Scientist: The binder covers a mostly helical surface of a bacterial winged helix-turn-helix transcriptional regulator, where aromatic and aliphatic side chains lie among charged ones.

The target is: MEAVLKAIAAPRRRQILALVRDGELSAGEIAEHFDVTRPAVSQHLTVLKEAGLVSERRNGTRRLYRARPEGLGELKAFFEEFWDERLDALKREAEREERAKRGSSRAGN

The starting binder is: SEAAKQERIEALQAQITIAQQLIAFAKALIEIYNLAAQITPDKQTQKEAKEMAEELKGAKADFEQLLKDLKAKLAEVKAQ

The predicted pose of the binder on its target:
Amino acid sequence: MEAVLKAIAAPRRRQILALVRDGELSAGEIAEHFDVTRPAVSQHLTVLKEAGLVSERRNGTRRLYRARPEGLGELKAFFEEFWDERLDALKREAEREERAKRGSSRAGN
Amino acid sequence: SEAAKQERIEALQAQITIAQQLIAFAKALIEIYNLAAQITPDKQTQKEAKEMAEELKGAKADFEQLLKDLKAKLAEVKAQ
């Protein structure tokens, strides 16, 4: 999960994901699109692949990359699970505050 | 009483902390849904992700207002 957060933090890596959304491209083709070096793109693709956000398919000597949106699924689930728990906690503390506000006749030292 | 006042202060402080966490979570989820919409080829999934991101923007704004209200209430209680 932390690897996915780091991978999507860089604007260039998000741009690469959008570029390979509908079709496969090689590192060379991606590098041409952004007018950057192939080694720079390869470093980004390694980070994206390790995070599960791109798939790599070998065709002979060529390596082709495509966005893998499924890699965001675990991150989404993590935040959604904690969202519900945090809302419940907020409700409990609001009720605690309300009881304390009303409870002056029941207050202890 | 001072005991009841202190209990209110602690509950308000906890709510402030939780509201801040919910705002941070909403921001993260908005970014995740916007990215999901941007990188998925499926049009139905794109639409659903965009709709969720918009809902979360509304929720985030509501919690931002709640946070302001909680901070004001905490200051008021402390001054009593």

How are substitutions in the binder judged?

Colleague: Every effect rests on a model's rating of a predicted interface, so structures and outcomes are computed, not measured. Each design is compared with its parent, the best so far.

Scientist: What does glutamate in place of Gln46 do?

Colleague: Gln46, in the binder's second helix, grazes target Arg21. The substitution is predicted to be neutral, and the glutamate finds no lasting partner.

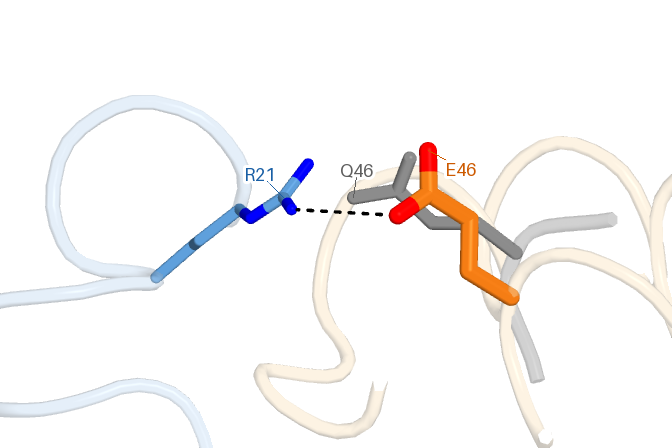
Glutamate in place of Gln46 near target Arg21, with the old side chain gray, the new orange and target residues blue. Throughout, dashed lines are the polar contacts of just the one model drawn; the text counts only contacts that most of the models share.

Scientist: And valine in place of Ile32?

Colleague: Ile32, in the first helix, rests against target Leu75, Lys76 and Phe79. Computed binding holds steady. Valine reaches only Leu75, suggesting the other contacts are dispensable.

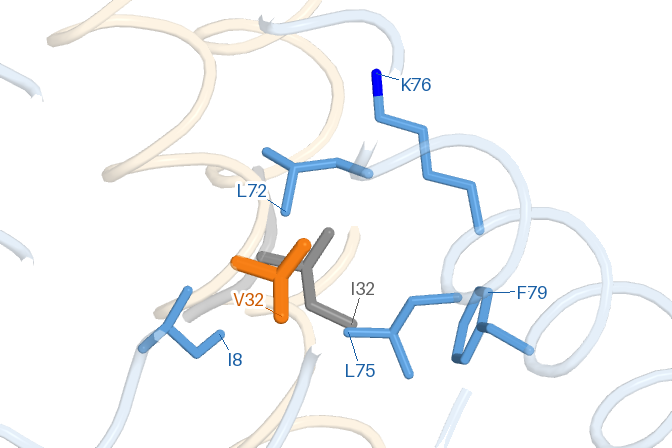
Valine in place of Ile32, near target Leu75, Lys76 and Phe79.

Scientist: What about leucine in place of Ile32, with asparagine in place of Tyr33?

Colleague: Beside Ile32's patch, Tyr33 touches target Lys76 and hydrogen-bonds to Glu80. The design scores level with the parent. Leucine keeps Leu75 and Phe79, while asparagine hydrogen-bonds to Lys76, perhaps offsetting the lost bond.

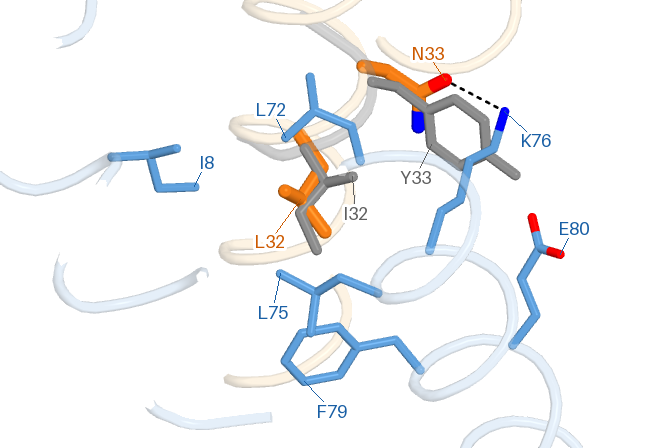
Leucine and asparagine in place of Ile32 and Tyr33, near target Lys76, Phe79 and Glu80.

Scientist: Leucine in place of Gln38, with aspartate in place of Ala59?

Colleague: Gln38 brushes target Ala18 and Arg21, and Ala59 meets target Trp83. Predicted affinity is about the same. Leucine settles against Ala18, and aspartate keeps the Trp83 contact.

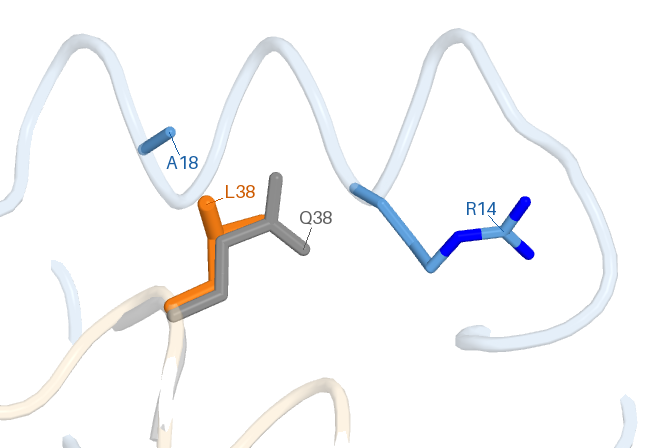
Leucine in place of Gln38, near target Arg14 and Ala18.

Scientist: How about aspartate in place of Glu7 and phenylalanine in place of Glu10?

Colleague: Both glutamates, early in the first helix, form salt bridges with target Arg96, and Glu7 also touches target Ala100. The modelled interaction is essentially unchanged. Both bridges disappear, so they probably contribute little.

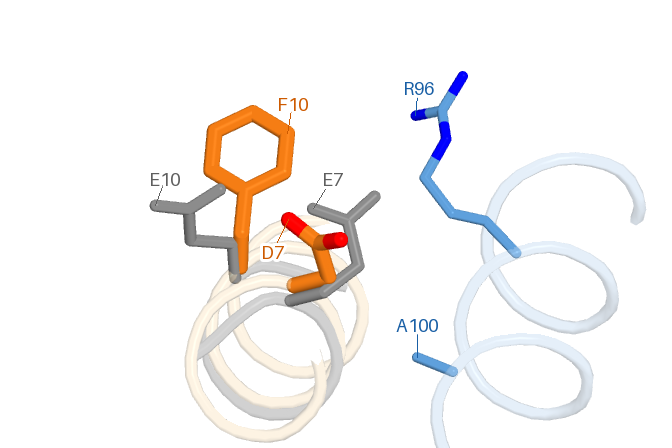
Aspartate and phenylalanine in place of Glu7 and Glu10, near target Arg96 and Ala100.

Scientist: And phenylalanine in place of Glu31?

Colleague: Glu31, in the first helix, has no stable target contact. Computed binding goes up sharply, and this design becomes the parent. The ring lies against target Ile8 and Arg14, probably burying nonpolar surface that glutamate leaves uncovered.

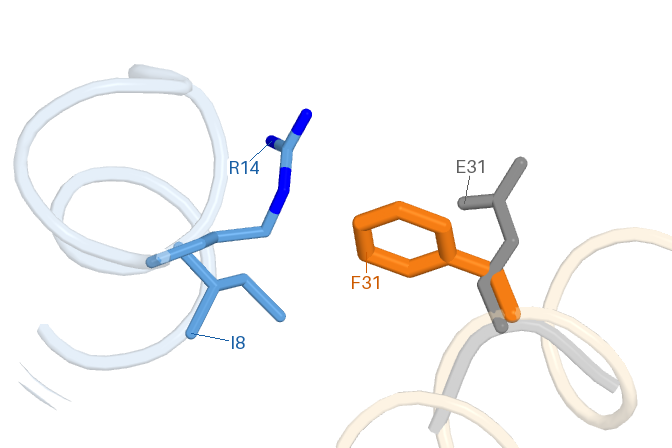
Phenylalanine in place of Glu31, near target Ile8 and Arg14.

Scientist: What happens with valine in place of Ala26?

Colleague: Ala26 sits against target Trp83. This design scores below the parent. Valine still touches Trp83, but binder Ala59 no longer does, suggesting the extra bulk disturbs how both helices fit around that ring.

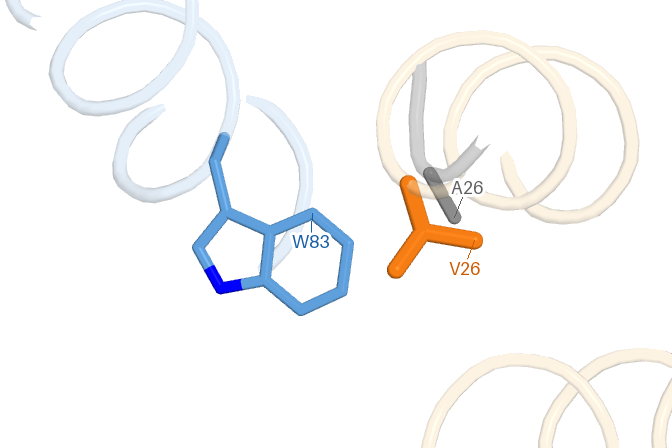
Valine in place of Ala26, near target Trp83.

Scientist: Alanine in place of Pro41, together with glutamate in place of Gln46?

Colleague: Pro41, in the binder's loop, leans on target Arg21, which Gln46 grazes. The modelled interaction gets stronger, and both substitutions carry forward. Alanine skims target Arg21, Asp22 and Arg66, while Glu46 forms a salt bridge with Arg21. The glutamate alone is neutral in the starting binder, so the altered loop may help it reach, though neither substitution earns sole credit.

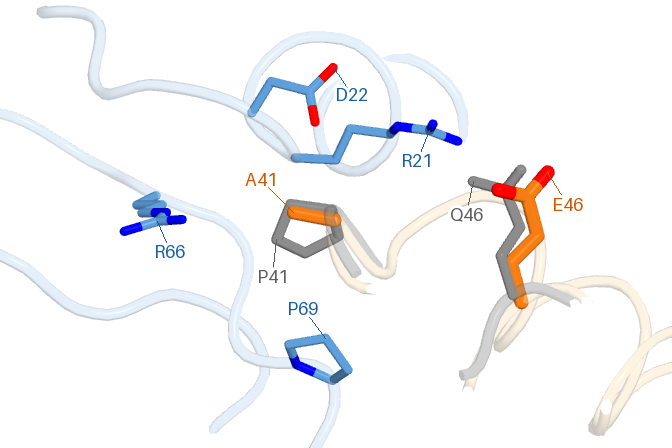
Alanine and glutamate in place of Pro41 and Gln46, near target Arg21, Asp22 and Arg66.

Scientist: What about glutamine in place of Leu22?

Colleague: Leu22, midway along the first helix, contacts target Trp83, Arg86 and Leu87. Predicted affinity hardly moves. Glutamine keeps the first two and hydrogen-bonds to Trp83's backbone, possibly compensating for lost packing.

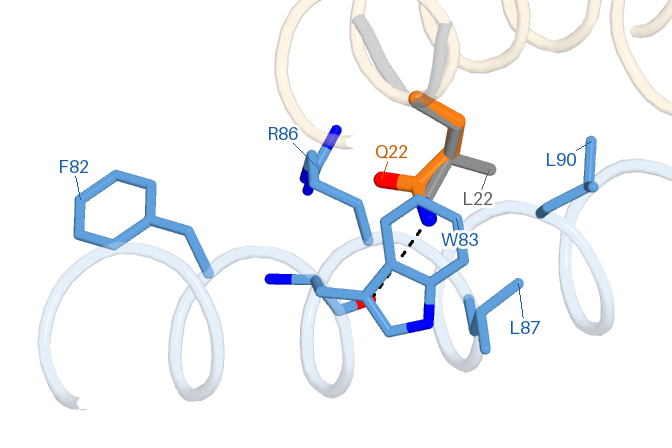
Glutamine in place of Leu22, near target Trp83, Arg86 and Leu87.

Scientist: Isoleucine in place of Gln15, with glutamate in place of Leu29?

Colleague: Gln15 touches target Leu90, Glu93 and Ala94 and hydrogen-bonds to Glu93's backbone. Leu29 covers target Phe79, Glu80 and Trp83. The pair is predicted to be deleterious. Isoleucine loses Leu90 and the backbone bond. Glutamate hydrogen-bonds to Trp83 but brings charge into an aromatic patch near Glu80. Either could be responsible.

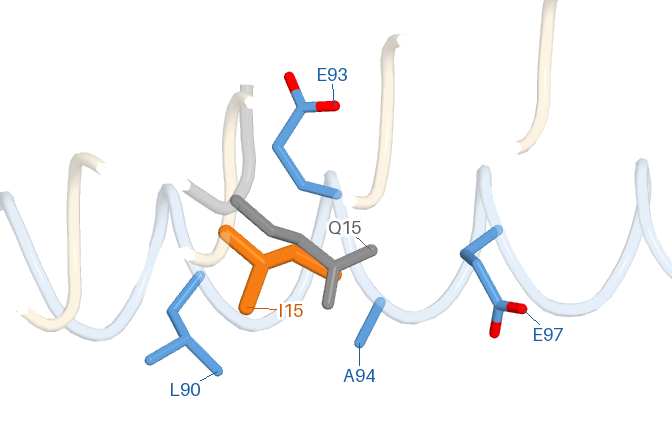
Isoleucine in place of Gln15, near target Leu90, Glu93 and Ala94.

Scientist: And lysine in place of Gln15, which has those same contacts?

Colleague: That scores about even with the parent. Lysine retains the packing and trades the backbone bond for a salt bridge with target Glu97, apparently a fair exchange.

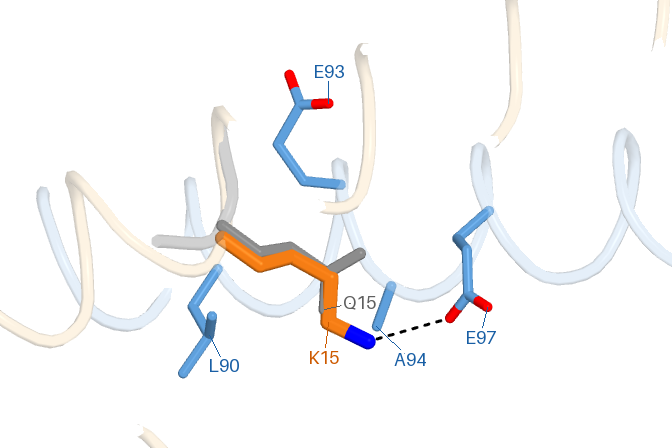
Lysine in place of Gln15, near target Glu93 and Glu97.

Scientist: What about tyrosine in place of both Leu22 and Leu35?

Colleague: Leu22 meets target Trp83, Arg86 and Leu87, while Leu35 nestles among target Ile8, Arg14 and Leu72. Predicted affinity is far lower. Tyr22 keeps only Trp83, and Tyr35 lies instead against target Leu17, Ala18, Arg21 and Ala67, hydrogen-bonding to Leu17's backbone. One or both rings may be too large for the original fit.

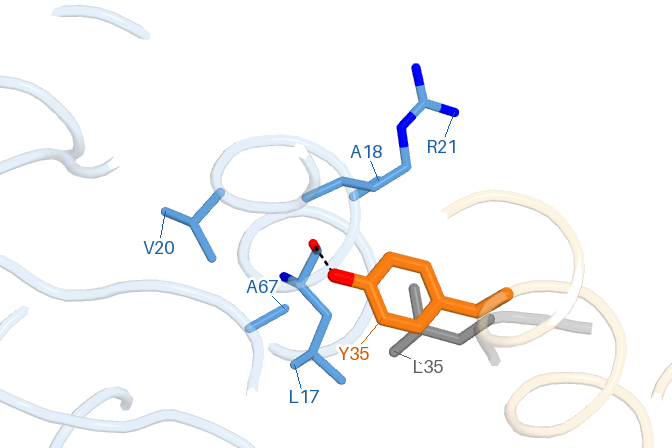
Tyrosine in place of Leu35, near target Leu17, Ala18 and Arg21, with the old binder overlaid on the new pose.

Scientist: Tryptophan in place of Glu7, with valine in place of Phe31?

Colleague: Glu7 contacts target Arg96 and Ala100, and Phe31 covers target Ile8 and Arg14. Computed binding goes down steeply. Tryptophan only brushes Ala100, valine has no steady partner, and binder Glu46 loses its salt bridge. Earlier designs suggest losing Phe31 matters most, but this pair cannot separate the effects.

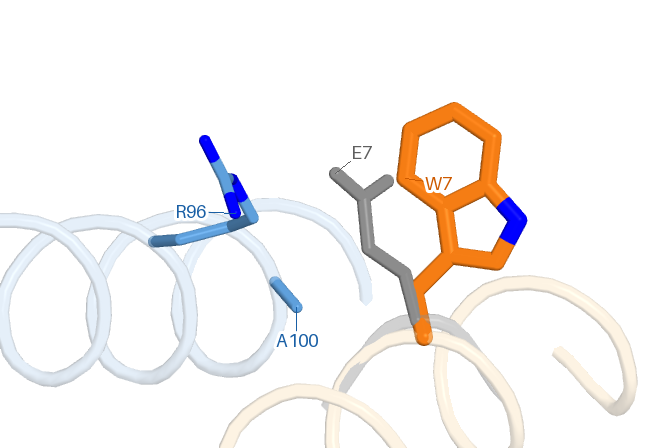
Tryptophan in place of Glu7, near target Arg96 and Ala100.

Scientist: How does threonine in place of Phe25 fare?

Colleague: Phe25, in the first helix, touches target Phe79, Phe82, Trp83 and Arg86. The design scores above the parent and replaces it. Threonine keeps the three aromatic partners and gives up Arg86. A smaller side chain may fit more comfortably, though the contacts alone don't explain the gain.

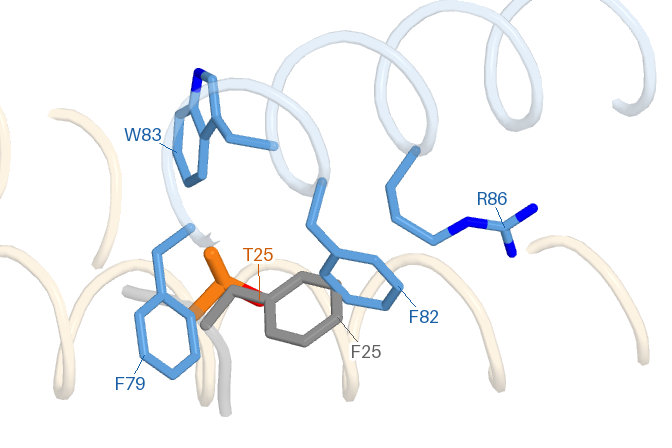
Threonine in place of Phe25, near target Phe79, Phe82 and Trp83.

Scientist: Threonine in place of Asn34, with proline in place of Ala41?

Colleague: Asn34 has no steady partner, and Ala41 skims target Arg21, Asp22 and Arg66. The combination is predicted to be neutral. Threonine stays unengaged and proline returns to Arg21, so alanine seems inessential here.

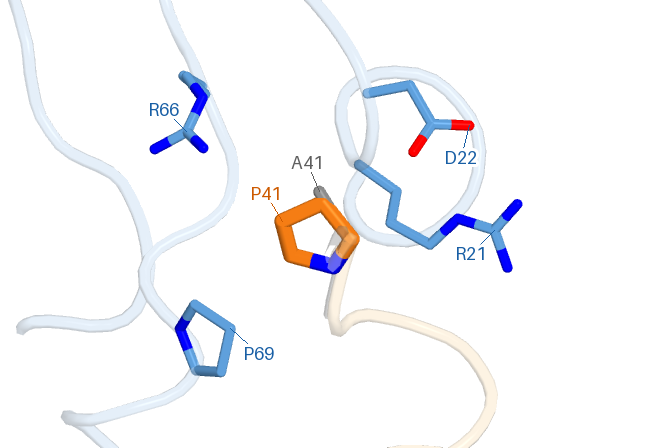
Proline in place of Ala41, near target Arg21, Asp22 and Arg66.

Scientist: And lysine in place of Leu35?

Colleague: Leu35 sits among target Ile8, Arg14 and Leu72. The modelled interaction gets much weaker. Lysine keeps only Arg14, bringing two positive charges together, so repulsion and lost hydrophobic packing are likely causes.

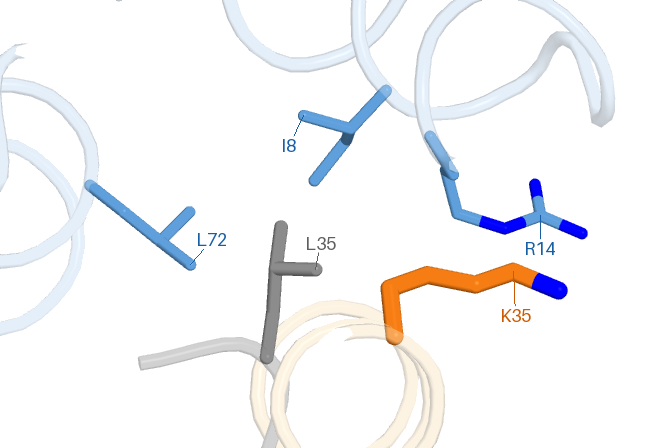
Lysine in place of Leu35, near target Ile8, Arg14 and Leu72.

Scientist: What about arginine in place of Ser1?

Colleague: Ser1, at the binder's tip, lightly touches target Ser104 and Ala107. Computed binding stays level. Arginine reaches the target's terminal Asn109, probably too peripheral to matter.

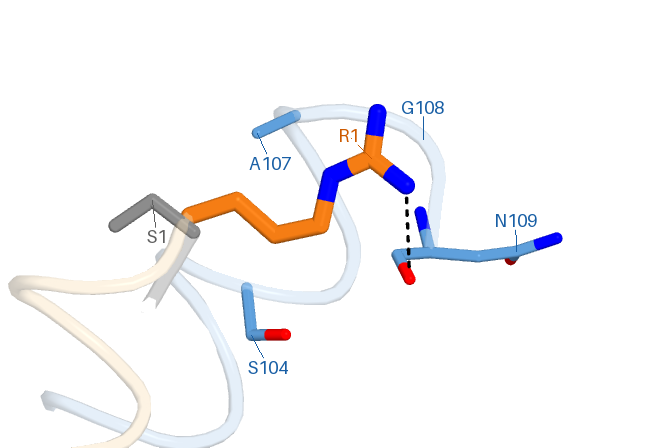
Arginine in place of Ser1, near target Ser104, Ala107 and Asn109.

Scientist: Alanine in place of Arg8?

Colleague: Arg8 forms a salt bridge with target Glu97 but lies against the target's positive Lys101. Predicted affinity is similar. Alanine just grazes target Glu97 and Ala100, while binder Gln15 gains a hydrogen bond to Glu97. Losing both attraction and repulsion may balance out.

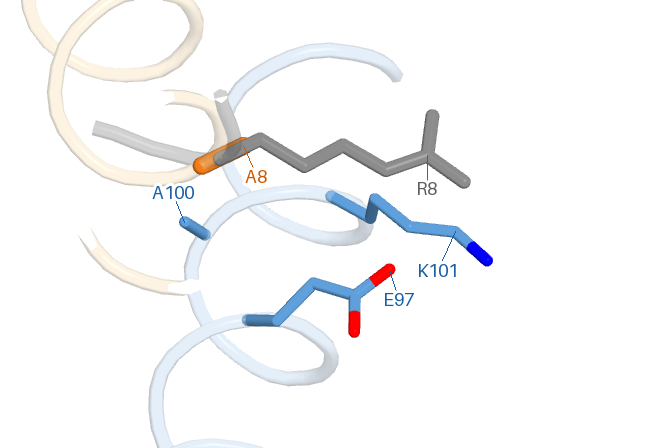
Alanine in place of Arg8, near target Glu97, Ala100 and Lys101.

Scientist: Which design is best overall?

Colleague: The one carrying Thr25, Phe31, Ala41 and Glu46, which scores far above the start and has a confidently predicted interface.

Its sequence is: SEAAKQERIEALQAQITIAQQLIATAKALIFIYNLAAQITADKQTEKEAKEMAEELKGAKADFEQLLKDLKAKLAEVKAQ

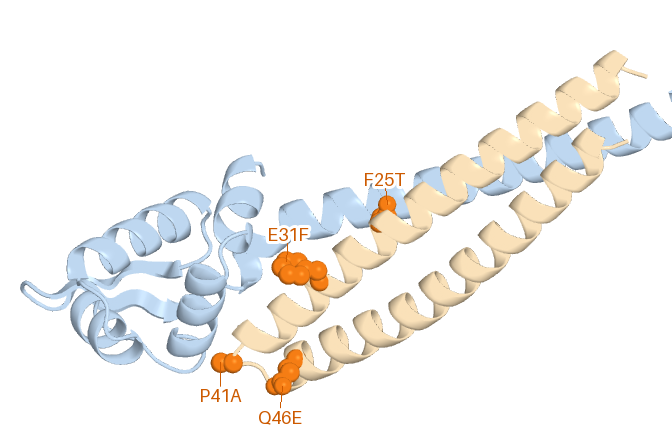
The final complex, with the target pale blue, the binder pale orange and side chains differing from the start as orange spheres.

Scientist: What does this target want from a binder?

Colleague: The predictions favor hydrophobic cover around target Ile8, Arg14 and Leu72, supplied by an aromatic ring at binder position 31 and leucine at 35. Against target Phe79, Phe82 and Trp83, they favor compact residues, threonine at 25 and alanine at 26, probably with leucine at 29. Binder positions 15 and 22 tolerate polar side chains that preserve most packing, and glutamate at 46 may help, although its salt bridge does not persist in the final model. The salt bridges near the binder's start appear dispensable. The predictions argue against positive charge at 35, extra bulk at 26, paired tyrosines at 22 and 35, and isoleucine at 15 combined with glutamate at 29.